Side-chain recognition between a minibinder and a bacterial hydrolase

The starting design was a helical minibinder of 81 residues, set against L-2-amino-thiazoline-4-carboxylic acid hydrolase from a Planctomycetota bacterium. All structures and effects on binding described here came from computation, not experiment.

Target sequence: MSPLKHLERLIATKLPWLAAHGLCLKKHGDLIETLIAGTSEMLKRLQARFGDEVYRITERANFELGQALGERMKREYGLGGTVKDGLTLIQMEIIPFGIQMRVLLETDDEVTFEKTHCPMFDAFRRQGVDYCDLICMSAARGALATLSPSLRLDLTRRPGEGHYCQKRLHRVLSA

Starting binder sequence: MEELSEEDEKFIEEILKNPNSVFSLLIFIAVFLELVDNGEMSEEEVFKFLKIYFYLFDGNKDVEKSDREFLKKLLRRVLRR

Backbone model:
Amino acid sequence: MSPLKHLERLIATKLPWLAAHGLCLKKHGDLIETLIAGTSEMLKRLQARFGDEVYRITERANFELGQALGERMKREYGLGGTVKDGLTLIQMEIIPFGIQMRVLLETDDEVTFEKTHCPMFDAFRRQGVDYCDLICMSAARGALATLSPSLRLDLTRRPGEGHYCQKRLHRVLSA
Amino acid sequence: MEELSEEDEKFIEEILKNPNSVFSLLIFIAVFLELVDNGEMSEEEVFKFLKIYFYLFDGNKDVEKSDREFLKKLLRRVLRR
């Protein structure tokens, strides 16, 4: 049996979630959105069955993996601890997810930016959830922590109807 | 319950070749949801899977051997049904 026929049979008989979501026929952009929708469905069902510990595990996992990404990017691209370097790291992190953003304000100590397209939130919204804190903010904060303990990321506007999130990356003064 | 075919074992190896690919992640979600829906995962297995899943979701492909064997176990559990 060909590998494609074997996969189609497995989806149809063993993997009903994939059968329902038409994995093999979706466009490339739809695949990423389907992945986020599947992740959201998983988290929603797990929280309903096992409580909020699911969310704490998810947040920790994303923070730790953000740290791993940040360490790699710091090493490979020579990023330092400036706000500009933190912005560069964020811009590189969002590319694989098809997230688009624009900078609203940039100084040496602060950047405010907003997302202009976010497949993550589009999928969250369809699932009736907002996992931006558990996944996006946690991963970004983990990565920024590898650049400098002085970098902070604030969610200054939550995503909602007709808009995506707005965030502020800034340095806090330390002794 | 059926013994795994050679094709099933090849499928498992293919999925685990690039476990952080979108395709592999979608397979893991589907396997996971099927097993949870049928009561075939313990709470401990659920939490272990979540940690591995987000490790892969963030783009990391270098899973420890024990985690790789855990993913194989889940895949086999669905395929044997």

The binder laid its second and third helices across a helical, largely hydrophobic surface. Its Phe54 sat among target Thr39, Leu43, Thr58, Asn62 and Ile135, and its Tyr53 hydrogen-bonded to target Thr39. Each variant was made from, and compared with, the best design so far, called the incumbent.

Leu79Phe altered a residue in the binder's fourth helix that rested on target Leu10 and made a backbone hydrogen bond to target Lys14. With it in place, predicted binding fell sharply. No reliable complex emerged, perhaps because the rigid ring fitted poorly where leucine had lain.

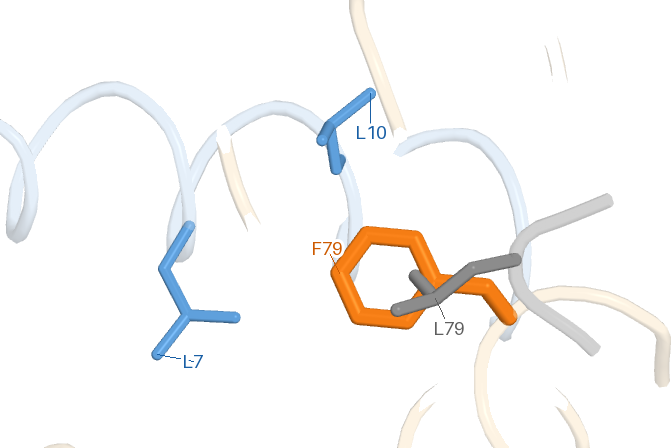
Leu79Phe beside target Leu7 and Leu10, with the old side chain gray, the new one orange and target residues blue. The close-ups each come from a single predicted structure, whose polar contacts are dashed; the discussion ignores those that don't recur across predictions.

Phe49Gln replaced a third-helix ring that lay against target Met42. Relative to the incumbent, the variant was predicted to bind far worse. Its placement was uncertain; a polar amide may have been unwelcome in hydrophobic surroundings.

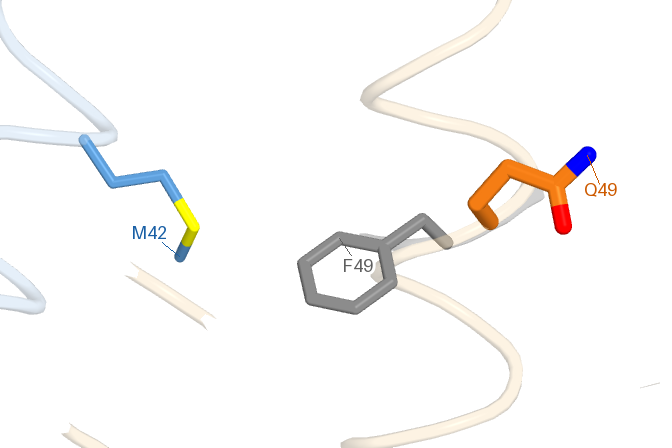
Phe49Gln, overlaid on the earlier pose, with target Met42.

Phe23Ser, Leu33Lys and Asp37Tyr came together in the second helix. Phe23 had touched target Leu7 and Leu23, Leu33 had met target Trp17, Met42 and Arg45, and Asp37 had formed a salt bridge with that arginine. The trio was expected to make a much looser binder. No dependable arrangement was found, and blame could not be divided among the mutations.

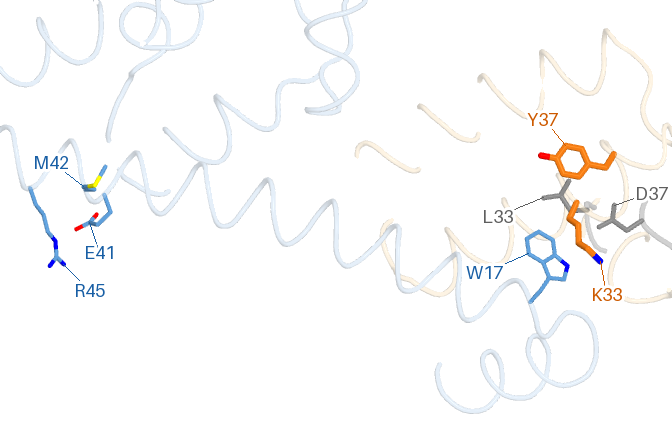
Leu33Lys and Asp37Tyr near target Trp17, Glu41, Met42 and Arg45.

Leu33Trp alone changed the leucine lying against target Trp17, Met42 and Arg45. The mutation severely compromised predicted affinity. The binder could not be placed with confidence, which suggested too little room for an indole.

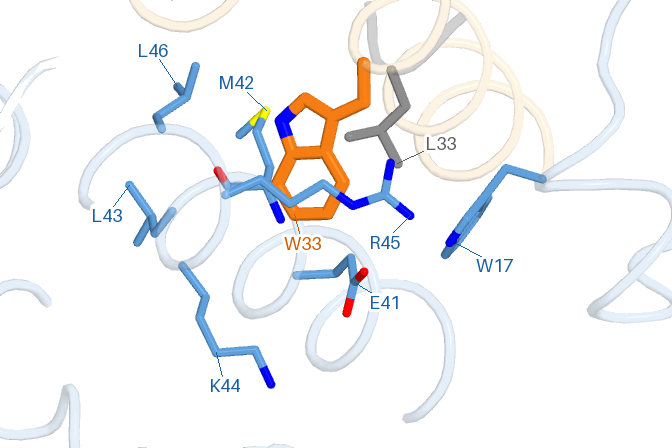
Leu33Trp, overlaid on the earlier pose, near target Trp17, Met42 and Arg45.

Val22Pro changed a residue early in the second helix that touched target Leu31. This variant was predicted to bind more tightly, and it became the incumbent. Proline kept Leu31 and added target Ile32, although binder Phe23 left target Leu23. Proline is well tolerated at the start of a helix, and may have steadied this one while offering a compact nonpolar surface.

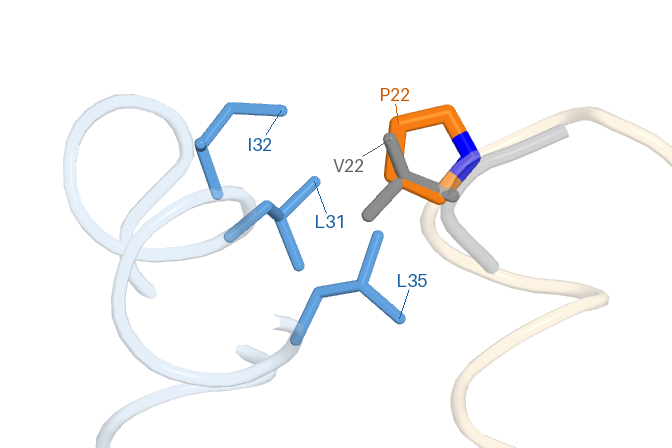
Val22Pro with target Leu31, Ile32 and Leu35.

Through Tyr55Leu the third helix exchanged a ring that leaned on target Leu65, and predicted affinity rose greatly. Leucine touched target Glu64 as well as Leu65. Nearby, binder Phe54 reached target Ala61, binder Phe57 reached Leu65, and binder Asp58 traded Leu65 for a salt bridge with target Arg72. The smaller side chain apparently let this end of the helix settle better, and it was carried forward.

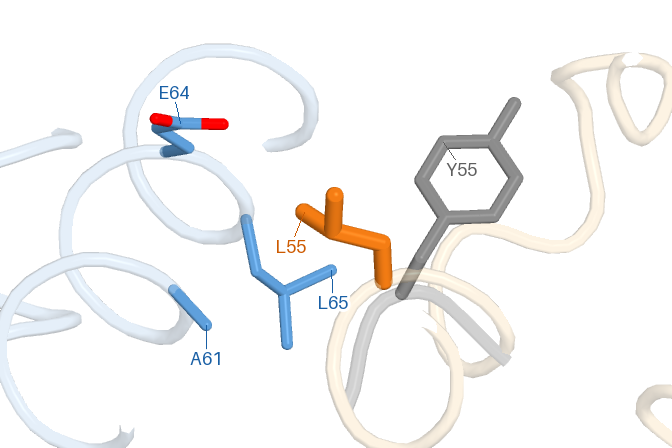
Tyr55Leu with target Ala61, Glu64 and Leu65.

Phe47Leu altered a third-helix residue spanning target Phe50, Glu53 and Ile57. With it in place, modelled binding dropped steeply. Leucine retained only Ile57, and binder Leu50, Phe54 and Leu55 also lost contacts. The ring's breadth seemed necessary to seat the helix.

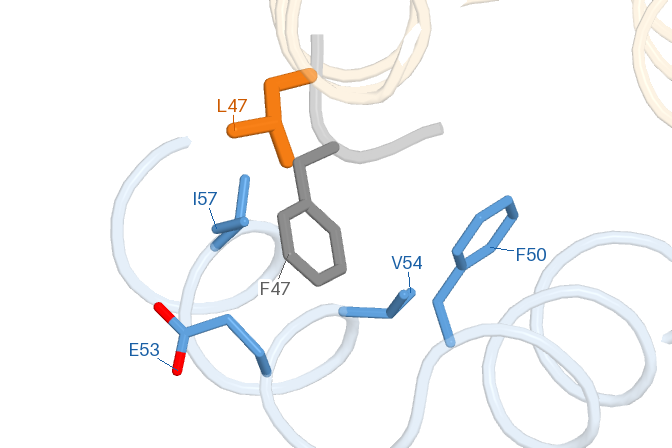
Phe47Leu with target Phe50, Glu53, Val54 and Ile57.

Phe11Leu, Val31Trp and Phe54Lys were combined. Phe11 had touched target Leu7 and Leu10, Val31 had grazed target Leu15, and Phe54 had filled the site between target Thr39 and Asn62. The variant was expected to bind far worse than the incumbent. It yielded no trustworthy complex; burying a charge at position 54 was a plausible but untested cause.

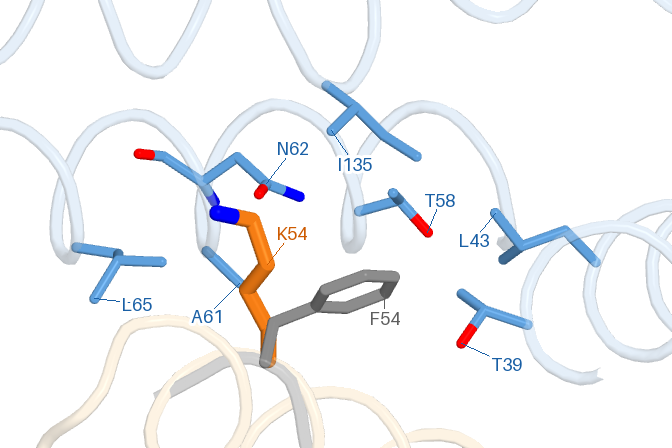
Phe54Lys, overlaid on the earlier pose, among target Thr39, Leu43, Thr58, Ala61 and Asn62.

Phe23Met and Leu26Ala were joined with Phe47Leu. Phe23 had rested on target Leu7, Leu26 on target Trp17, Thr34 and Leu35, and Phe47 on target Phe50, Glu53 and Ile57. Together they were predicted to loosen binding greatly. Met23 and Ala26 both shifted to target Ile11, while Leu47 only brushed Ile57. Phe47Leu had been very costly alone, so the part played by the others stayed unclear.

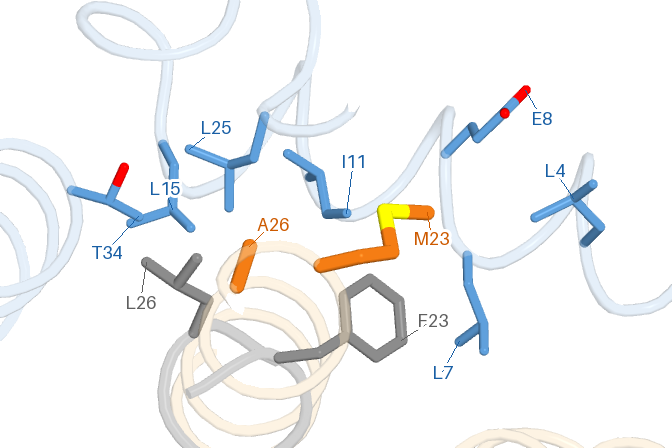
Leu26Ala and Phe23Met near target Leu7, Ile11, Leu15 and Thr34.

Phe23Arg put a charge in place of the ring on target Leu7. The mutation left predicted affinity about unchanged, and the incumbent stood. Arginine merely skimmed target Leu4 and His28, implying that the Leu7 contact had contributed little.

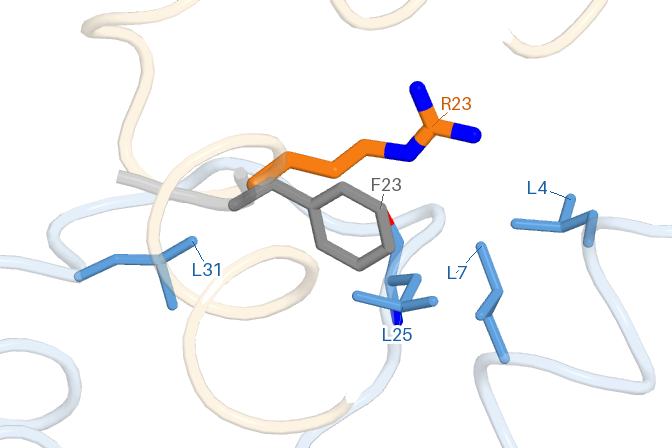
Phe23Arg with target Leu4, Leu7, Leu25 and Leu31.

Leu79Glu returned to the leucine on target Leu10. This variant was predicted to bind less tightly than the incumbent. Glutamate scarcely reached target His6, and binder Leu55 lost target Leu65. Given the phenylalanine result, the position seemed to need leucine's shape as well as its nonpolar character.

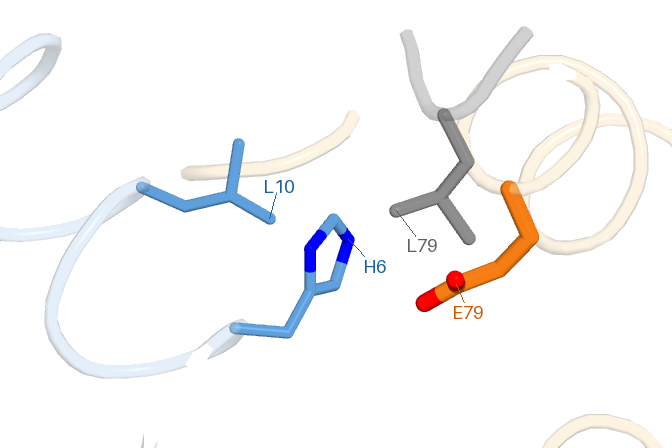
Leu79Glu with target His6 and Leu10.

Through Phe23Tyr the ring on target Leu7 acquired a hydroxyl, and computed affinity held roughly steady. Tyrosine only grazed target Leu4 and Glu8, again suggesting a peripheral position. It was not retained.

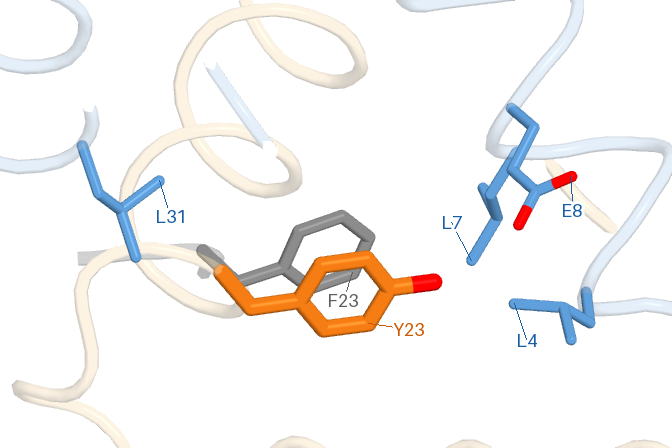
Phe23Tyr with target Leu4, Leu7, Glu8 and Leu31.

Leu33Val shortened the side chain then lying on target Trp17 and Met42. With it in place, predicted binding fell heavily. Valine touched only target Arg45, and contacts shifted along both central helices. Since tryptophan had also fared badly, the site appeared to demand a close match in size.

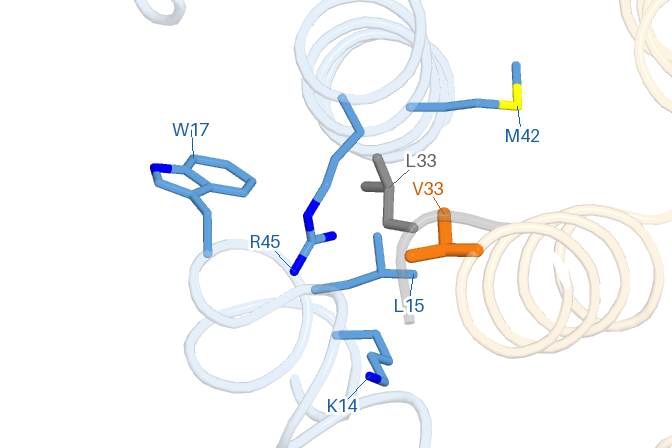
Leu33Val with target Lys14, Trp17, Met42 and Arg45.

Leu25Met, Ala30Phe and Phe49Leu changed residues touching, respectively, target Leu35, target Leu15 and Leu18, and target Met42. The variant was expected to bind about as well as the incumbent, which remained. Met25 kept Leu35, Phe30 added target Leu7 and Ile11, and Leu49 made no lasting target contact. Gains and losses may have cancelled. Alternatively, in view of the glutamine result, position 49 may have needed hydrophobicity more than contact with Met42.

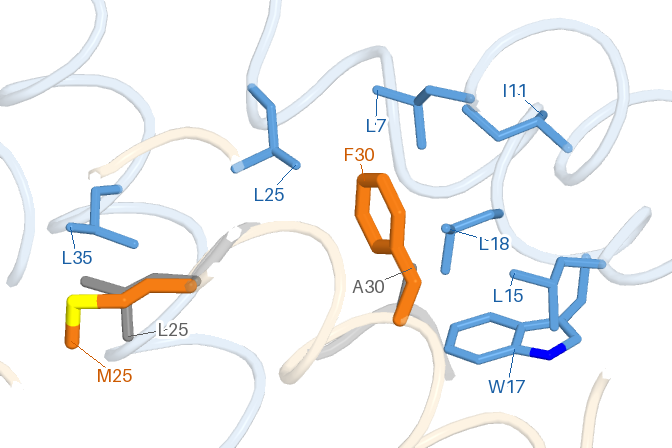
Ala30Phe and Leu25Met near target Leu7, Ile11, Leu15, Leu18 and Leu35.

Leu26Met altered the second-helix residue on target Trp17, Thr34 and Leu35. It was predicted to make a looser binder. Methionine gave up Trp17 but reached target Leu18 and Leu31, so wider contact did not help; its greater flexibility may have carried a cost.

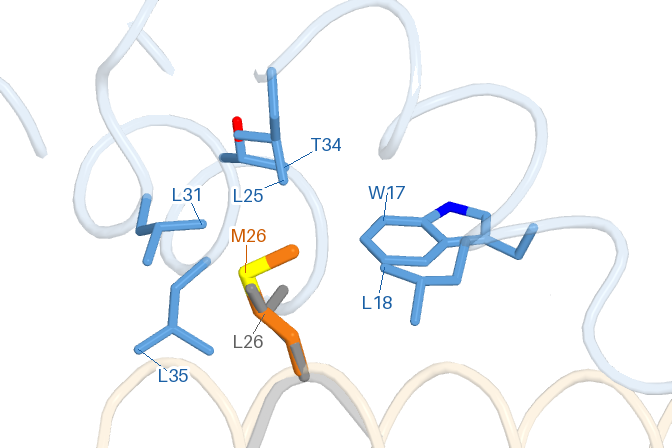
Leu26Met with target Trp17, Leu18, Leu31, Thr34 and Leu35.

Pro22Met replaced the proline against target Leu31 and Ile32. The mutation reduced predicted affinity. Methionine touched the same residues, so contacts did not explain the loss, which fitted the idea that proline helped through backbone rigidity.

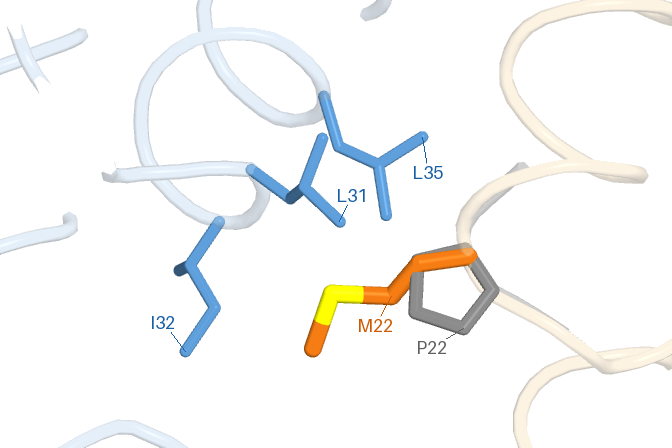
Pro22Met with target Leu31, Ile32 and Leu35.

Leu25Lys, Glu43Lys and Asn60Lys changed two helical residues and one in a loop, which had touched target Leu35, Phe50 and Arg72, respectively. Taken together, they were expected to tighten binding, and the variant became the incumbent. Lys25 still lay on Leu35, presumably through its aliphatic stem, and Lys60 stayed against Arg72. Lys43 formed a salt bridge with target Glu53, an appealing explanation, although no mutation was isolated.

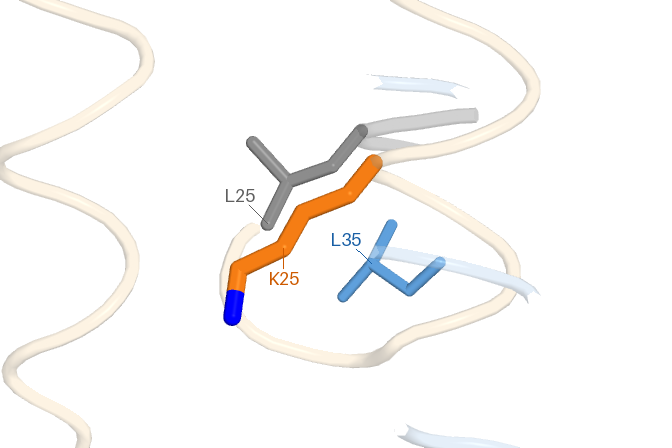
Leu25Lys with target Leu35.

Through Glu34Asp the second helix shortened an acid that touched target Leu10 and formed a salt bridge with target Lys14, and predicted affinity stayed about level. Aspartate preserved both interactions, suggesting that either length would serve. The incumbent was kept.

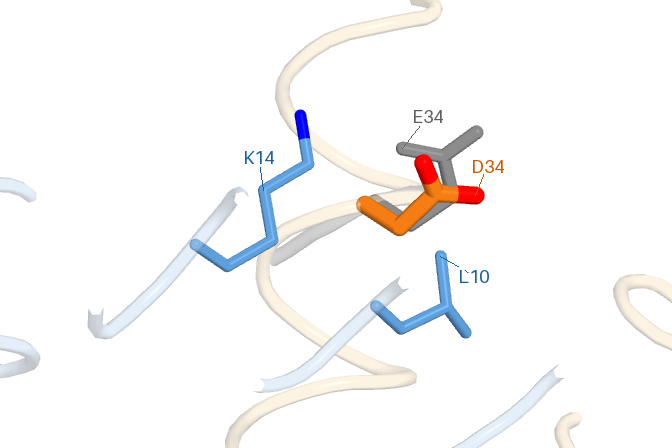
Glu34Asp with target Leu10 and Lys14.

The best design overall carried Val22Pro, Tyr55Leu, Leu25Lys, Glu43Lys and Asn60Lys. Its interface was modelled with confidence, and it was predicted to bind far better than the starting design.

Final binder sequence: MEELSEEDEKFIEEILKNPNSPFSKLIFIAVFLELVDNGEMSKEEVFKFLKIYFLLFDGKKDVEKSDREFLKKLLRRVLRR

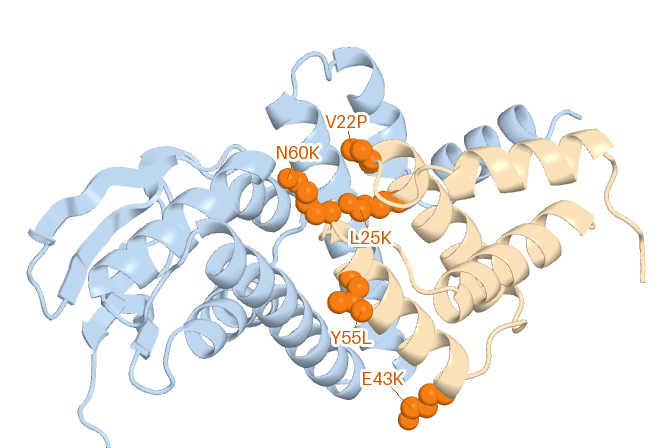
The final complex, with the target pale blue, the binder pale orange and side chains that differ from the start as orange spheres.

For this target, the predictions favored a closely fitted hydrophobic core on the binder's second and third helices. They preferred leucine at binder positions 26, 33 and 79, phenylalanine at 47 and a nonpolar residue at 49. Proline suited position 22, and leucine clearly outdid tyrosine at 55, against target Leu65. Binder Tyr53 and Phe54 remained central around target Thr39, though neither was tested alone.

Around that core, the favored design paired charges: binder Glu34 with target Lys14, Asp37 with target Lys14 and Arg45, Lys43 with target Glu53, and Asp58 with target Arg72. Binder position 23 tolerated arginine or tyrosine, and position 34 either acid. The predictions argued against resizing binder Leu33, shrinking Phe47, placing a ring or an acid at 79, making 49 polar, or putting flexible methionine at 22 or 26.